# A minibinder against a Cytophagales NUDIX domain-containing protein

The starting design was an 85-residue minibinder that laid its second strand along exposed strands and loops of the target, a NUDIX domain-containing protein from Cytophagales. All structures and changes in binding described here came from a computer model judging predicted interfaces, and none was measured.

Target sequence: MEESVQNIYGHRLRIRACGICIEDNTILMVNHLGITPHHFWAPPGGGIEFGESAPDCLIREFKEETGLDIEVCDFLFGCEFMKHPLHAIELFFQVKMVGGVLKKGTDPESGEDQIIKDVAFIGWKQLDELKSEEIHGIFQIPKEKCEISQLRGYFKL

Starting binder sequence: GLRYRFRITDEETGDMIVAVASPDEARENAARYAAEGGIHASGEEEINASAARQLLDERLRDKYGDDEERRARARARFTHRVTVD

Structure prediction before any mutation:
């Protein structure tokens, strides 16, 4: 794990809001650098700030990371993300794109955000070709990855 | 108001570019497409097609930079569908 990621996010518990945004047979994903030696694909999201609701966090993070305007819909499930020294409780909501054009977020030059390599609506077939360490563990829970929006409960990954 | 949903699919991978735009935004994108050497579109369907091509061109330029050969190969894989949102 990159030293910069460890310095910003390591050794603290965070609560993250994350969005499941499905368009036809694709899902919106963000490729993060610095978490693993390789790429790491996960739904968009980020840490909830003091005084910020989870829906407001999602609206902010989606705009920052992907350029998209969203409507936050139902809560789906929660999970614990634990990859030493990172530890987060992640809350997953269904979201709907209502505006904007998909665009990779600005460079996290300040060091306040994760390093984003790419953003894309990725097809389920393409997700199935990723190595397990290259994708968020939530996609191993459902029988088929395309069923992720039907997942309910709390999961320790 | 009236909005269009643009779905621009890489037919090889199934991956998508998605955008939601008003008729005015679609006309602006079509105008940029024409200014960069694309066809000059008139009529709603042709304007939306040019807007889709402009959105694709901008995404491919972001991804591949000045590598025209890569952009051209990628461009050939994409199709678009535009619906009322």
């Amino acid at each position: 794990m990159e030293e910069s990621v460890q310095n910003i996010y390591g050794h603290r518990l965070r609560i993250r809001a994350c969005g499941i945004c499905i368009e036809d047979n694709t899902i919106l994903m963000v490729n993060h650098l610095g978490i693993t030696p390789h790429h790491f694909w996960a739904p968009p999201g980020g840490g909830i700030e003091f005084g910020e609701s989870a829906p407001d966090c999602l609206i902010r993070e989606f705009k920052e990371e992907t350029g998209l305007d969203i409507e936050v819909c139902d809560f789906l499930f929660g999970c614990e993300f634990m990859k030493h020294p990172l530890h987060a409780i992640e809350l997953f909501f269904q979201v709907k794109m209502v505006g904007g054009v998909l665009k990779k977020g600005t460079d996290p030059e300040s060091g306040e955000d994760q390093i984003i390599k790419d953003v894309a609506f990725i097809g389920w077939k393409q997700l199935d070709e990723l190595k397990s360490e290259e994708i968020h563990g939530i996609f191993q829970i459902p029988k088929e990855k395309c069923e992720i929006s039907q997942l309910r409960g709390y999961f320790k990954l | 108001g009236l909005r269009y949903r643009f779905r621009i699919t890489d037919e090889e991978t199934g991956d998508m570019i998605v955008a939601v735009a008003s008729p005015d935004e679609a006309r602006e994108n079509a105008a940029r497409y024409a200014a960069e050497g694309g066809i000059h579109a008139s009529g709603e369907e042709e304007i939306n097609a040019s807007a889709a091509r402009q959105l694709l061109d901008e995404r491919l330029r972001d991804k591949y930079g000045d590598d025209e050969e890569r952009r051209a190969r990628a461009r050939a894989r994409f199709t678009h569908r535009v619906t009322v949102d």

On binder strand 2, M16 made a backbone hydrogen bond with target F121 and rested against target T26. Binder D15 lay on target I122 and hydrogen-bonded to the backbone of target G123. Further along, V18 sat against target E23, M97 and F121, and V20 against target V98 and G99.

From binder strand 1, R5 and R7 reached an acidic patch formed by target E23 and D24. From binder helix 2, L55 met target V101, while R59 paired with target D118. The binder's loop residue T13 leaned on target Q126.

Each mutant was built on the running best, initially this design, and compared with it. All swaps were in the binder, and target residues are always labelled as such.

## Strand 2 and the flanking arginines

The first mutant combined D15->L with V18->A and came out far behind in the prediction. The model could not place it reliably, so its new contacts were unknown. Leucine could not offer a side-chain hydrogen bond to target G123, and alanine had less bulk to set against target E23, M97 and F121. This mutant alone could not show which swap mattered.

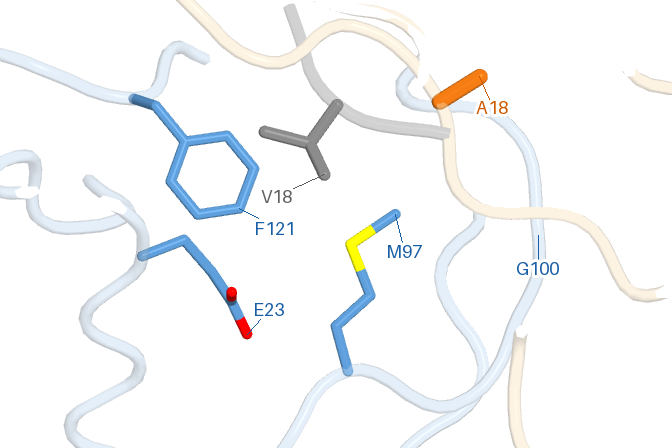
The V18->A swap near target E23, M97, G100 and F121, with the old side chain in gray, the new one in orange and target residues in blue. The close-ups each come from a single predicted structure, whose polar contacts are dashed; some don't hold up in repeat predictions, and the text doesn't count them.

G14->P was predicted to be very harmful. The glycine, on strand 2, had only brushed target T26 and G123, and the mutant had no dependable binding mode. Proline restricts the backbone and lacks an amide hydrogen, so it may have distorted the strand leading into the interface.

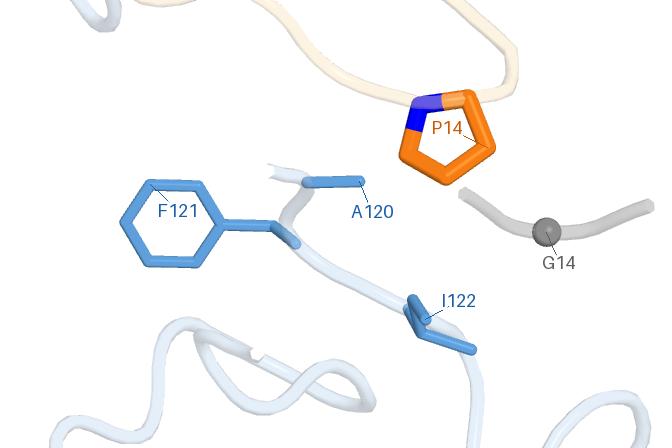
G14->P laid onto the earlier design's pose, beside target A120, F121 and I122.

M16->K together with R59->F underperformed in silico. Lysine only grazed target L102 and F121, giving up methionine's contact with target T26 and the backbone bond to target F121. On helix 2, phenylalanine found no steady partner, whereas arginine had formed a salt bridge with target D118 and a hydrogen bond to the backbone of target V119. Either set of losses could have accounted for the drop.

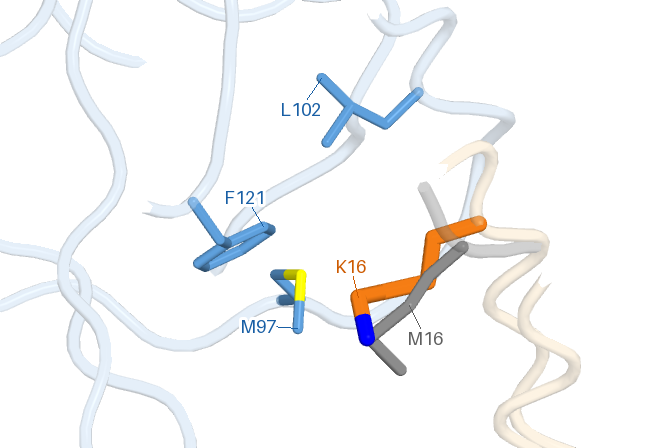
M16->K near target M97, L102 and F121, with the old binder laid onto the new pose.

The strand 1 pair R5->N and R7->K was predicted to diminish binding. The arginines had formed salt bridges with the target's acidic patch, and R5 had also bonded to the backbone of target M97. The mutant's placement was uncertain, but a short, neutral asparagine and a lysine with fewer hydrogen-bond donors plausibly served that patch less well.

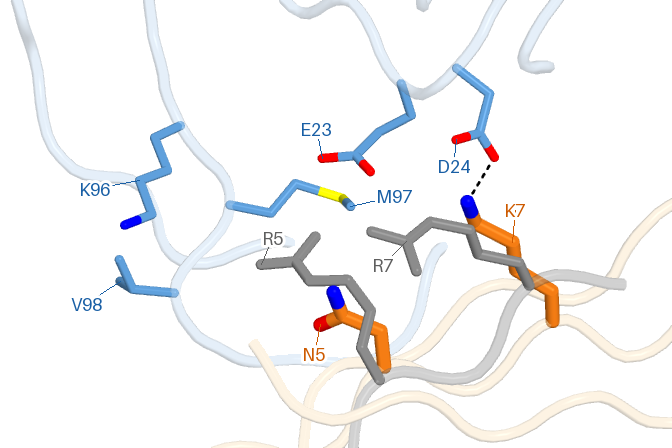
R5->N and R7->K with target E23, D24, K96, M97 and V98.

## Along strand 2

A21->L came out far ahead in the prediction and became the running best. Alanine had made no lasting contact with the target, and leucine only skimmed target V101, while neighbouring V20 gained contact with target M97. The larger hydrophobic side chain may have helped seat this end of the strand, though such modest changes did not fully explain the size of the gain.

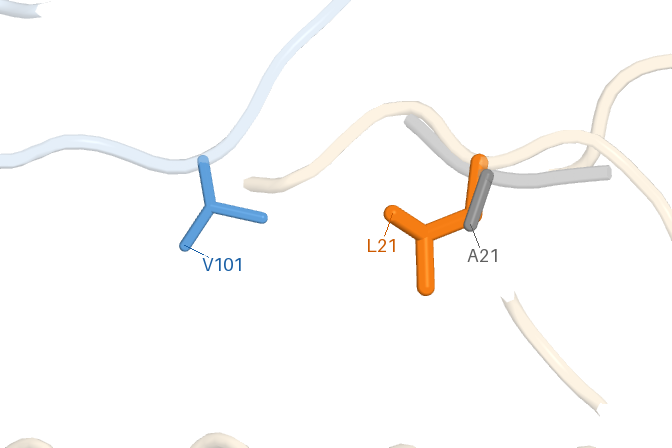
A21->L beside target V101.

Combining M16->Q with V20->H was predicted to diminish binding sharply. In the running best, M16 lay against target D24 and T26 and V20 against target M97, V98 and G99, with their backbones bonded to target F121 and G100 respectively. No trustworthy pose emerged for the mutant. More polar side chains may have disrupted this strand pairing, but the two effects could not be separated.

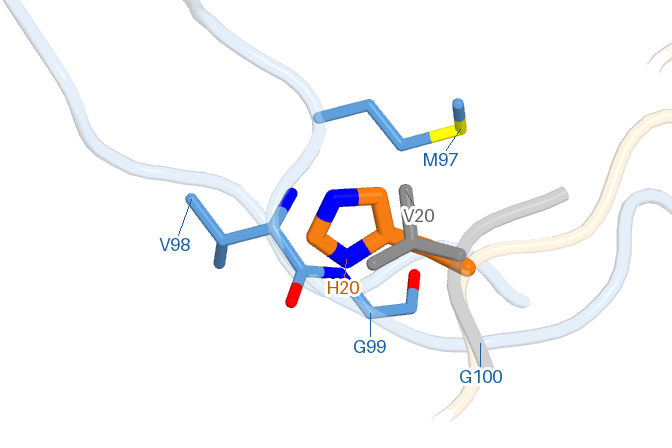
V20->H with target M97, V98, G99 and G100.

D15->E was predicted to be harmless but no better, and was not carried forward. The longer glutamate traded aspartate's contacts with target I122 and G123 for packing against target A120 and a hydrogen bond to target Q126. T13 meanwhile lost its contact with target Q126, so gains and losses appeared to cancel.

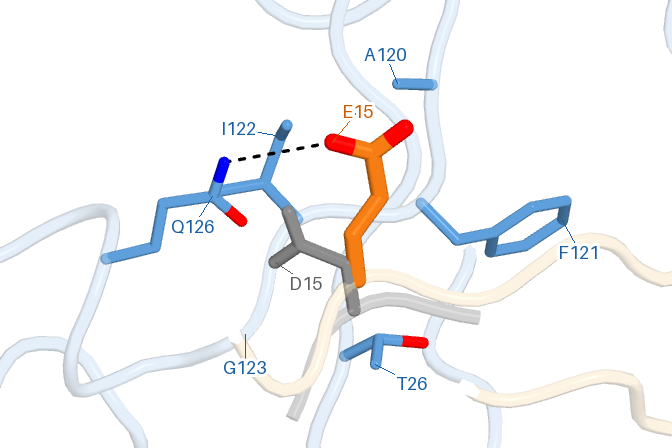
D15->E among target T26, A120, F121, I122, G123 and Q126.

A mutant carrying R3->E and A19->L underperformed badly in silico. The loop residue R3 had been in marginal contact with target V98, A19 had sat against target V101, and the model could not settle on a placement after the swaps. Leucine may have been too large for the space, or glutamate unwelcome near an acidic target surface.

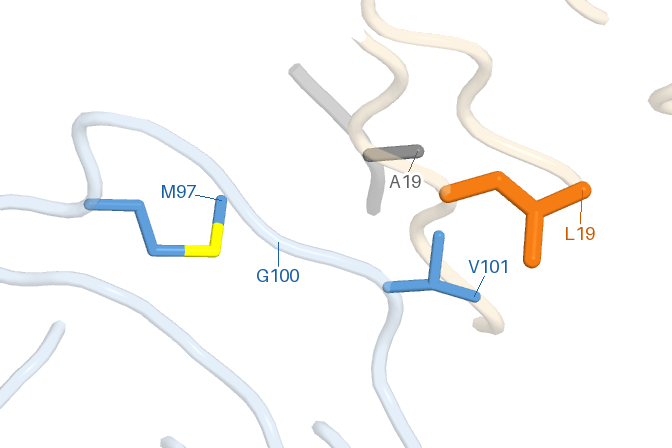
A19->L with target M97, G100 and V101.

M16->V, made alone, was predicted to be very harmful. Valine lay against target F121 but lost the backbone bond to it, along with methionine's contacts with target D24 and T26. The R7 salt bridge to target E23, the T13 contact with target Q126 and the D15 bond to target G123 also went. New contacts from R7 to target D24 and from the V18 backbone to target L102 did not compensate. A short, branched side chain probably could not stand in for methionine without shifting the strand.

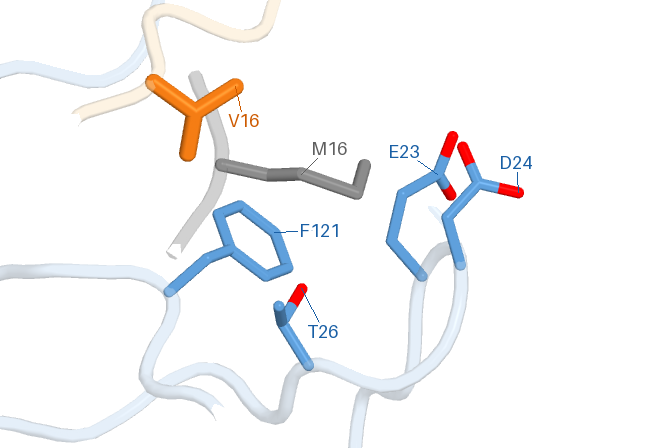
M16->V with target E23, D24, T26 and F121.

V18->A on its own was predicted to boost binding, and it joined L21 in the running best. Alanine gave up valine's contact with target E23, kept those with target M97 and F121, and gained a backbone hydrogen bond with target L102. M16 moved off target T26 and onto target E23 and F121. The smaller side chain seemingly let the backbones draw closer. This pointed to D15->L as the likelier problem in the first mutant, although that mutant had also lacked L21.

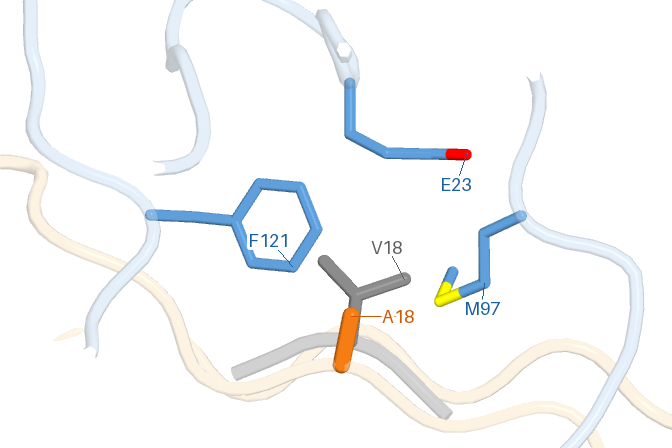
V18->A with target E23, M97 and F121.

F6->I with D15->N outperformed the running best in silico, and both swaps were kept. Position 6, on strand 1, had no steady target contact before or after. Asparagine preserved aspartate's contacts with target I122 and G123, and I17 gained contact with target L102. A neutral amide might suit the nearby target backbone better than a carboxylate, or isoleucine might have adjusted the binder's own packing, but neither swap was tested alone.

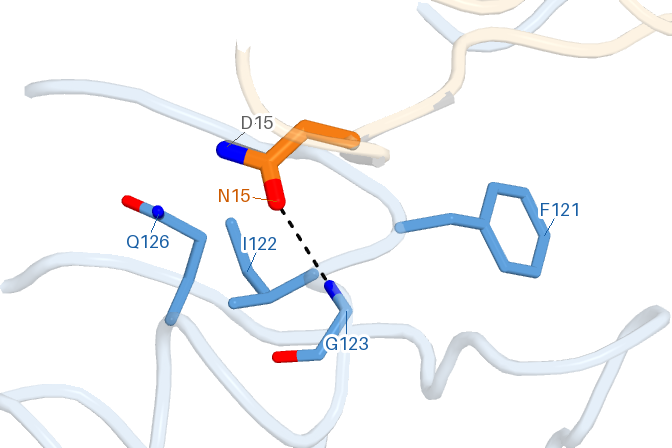
D15->N with target F121, I122, G123 and Q126.

## Around the target's acidic patch

R5->K came out level in the prediction, and the running best kept its arginine. Lysine retained the salt bridge to target E23 and lay against target E23 and M97, though without the hydrogen bond to the latter's backbone. R3 picked up a hydrogen bond to the backbone of target V98. A long, positive side chain of either kind seemed sufficient here.

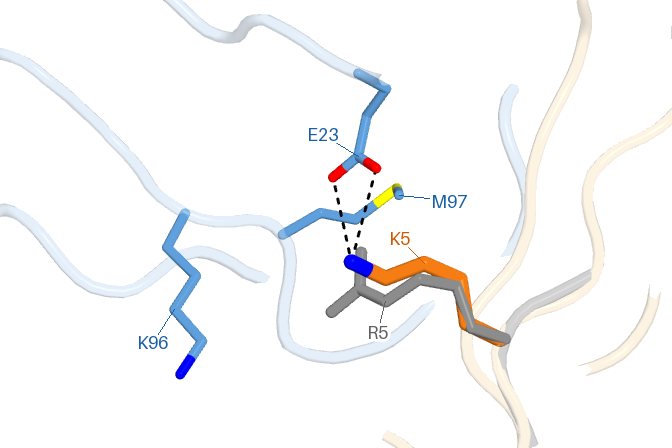
R5->K with target E23, K96 and M97.

R5->H was predicted to be harmful. Histidine made only glancing contact with target M97, losing the bond to its backbone and the salt bridge to target E23. Being shorter and mostly uncharged, it probably lacked the reach and charge that arginine and lysine shared.

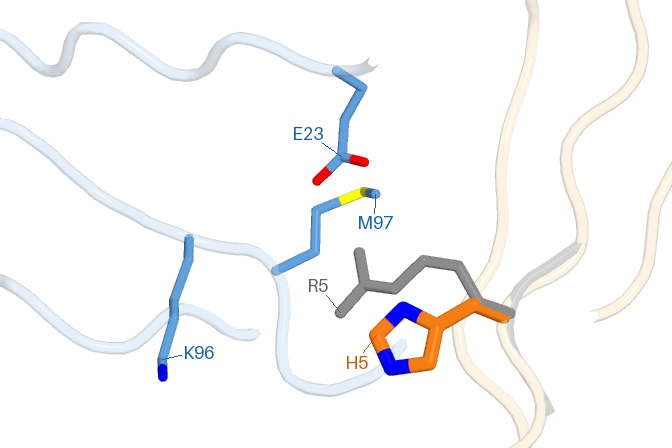
R5->H with target E23, K96 and M97.

R7->A paired with L21->R fell far behind in the prediction. Alanine lost the salt bridges to target E23 and D24 and made no steady contact in their place, while arginine at position 21 skimmed target V101 much as leucine had. The lost charge pairing was the visible change, but position 21 had already shown a large effect with little contact, so either swap could have contributed.

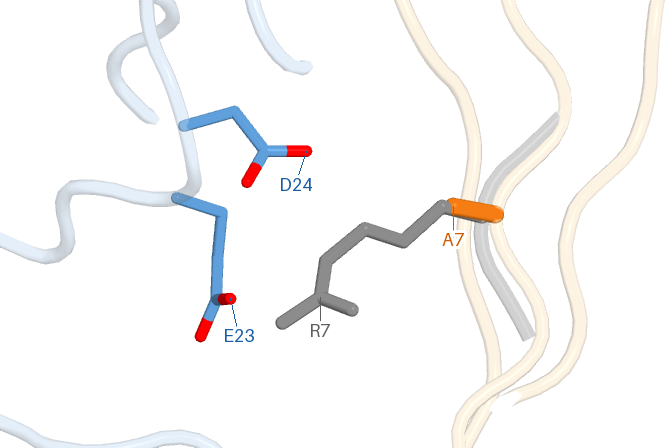
R7->A with target E23 and D24.

R81->K, on strand 3, was predicted to be harmless, with no gain, and was not kept. Arginine had formed a salt bridge with target D24, whereas lysine held no stable contact. R7 gained packing against target D24, which may have offset the loss.

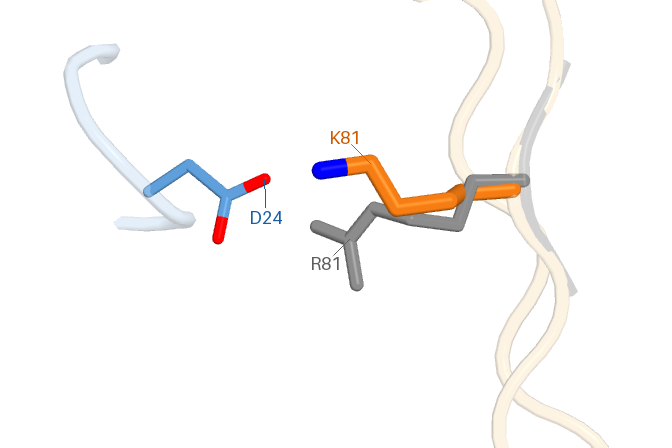
R81->K beside target D24.

M16->E was predicted to diminish binding greatly. Methionine had nestled against target E23 and F121, with a backbone bond to the latter, but glutamate only grazed target T26, L102 and F121. T13 and N15 also lost their hold on target Q126, I122 and G123. New contacts from R7 to target T26, and from A18 and R59 to target L102, did not make up for this. A negative charge likely fitted poorly between the target's acidic E23 and aromatic F121.

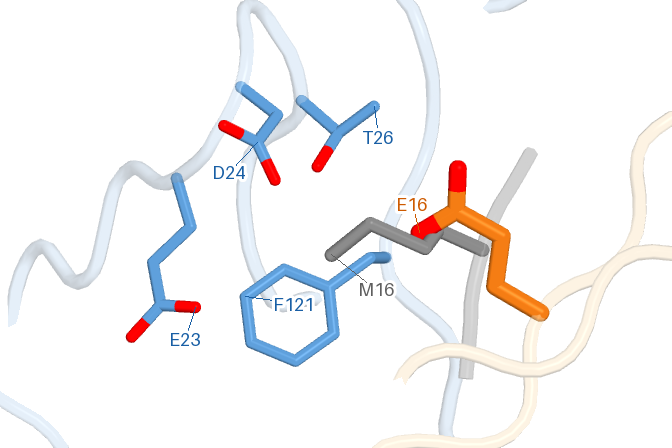
M16->E with target E23, D24, T26 and F121.

## The whole interface

The best design overall carried F6->I, D15->N, V18->A and A21->L. It came out far ahead of the starting design in the prediction, and its interface was modelled with confidence.

Final binder sequence: GLRYRIRITDEETGNMIAAVLSPDEARENAARYAAEGGIHASGEEEINASAARQLLDERLRDKYGDDEERRARARARFTHRVTVD

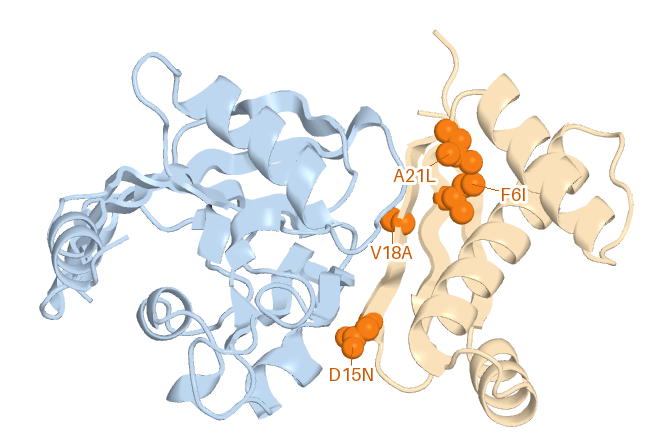
The final complex, with the target in pale blue, the binder in pale orange and side chains that differ from the start as orange spheres.

The predictions favored a binder whose strand 2 hydrogen-bonded, backbone to backbone, from positions 16, 18 and 20 to target F121, L102 and G100. Position 16 did best with long, flexible, nonpolar methionine, and every mutant that replaced it fell behind. Small alanine was preferred over valine at 18, and larger leucine over alanine at 21. Position 15 accepted polar side chains capable of hydrogen bonding, with asparagine in the best design.

Beside the strand, the predictions favored long, positive side chains facing target E23 and D24: arginine or lysine at 5, and arginine retained at 7. The R81 salt bridge appeared dispensable. L55 and R59 completed the interface against target V101 and D118, though neither was tested alone.

The clearest things to avoid, by these predictions, were proline at 14, valine or glutamate at 16, and histidine at 5. Paired swaps gave less certain warnings against leucine at 15 or 19, histidine at 20, arginine at 21, and the loss of R7 or R59.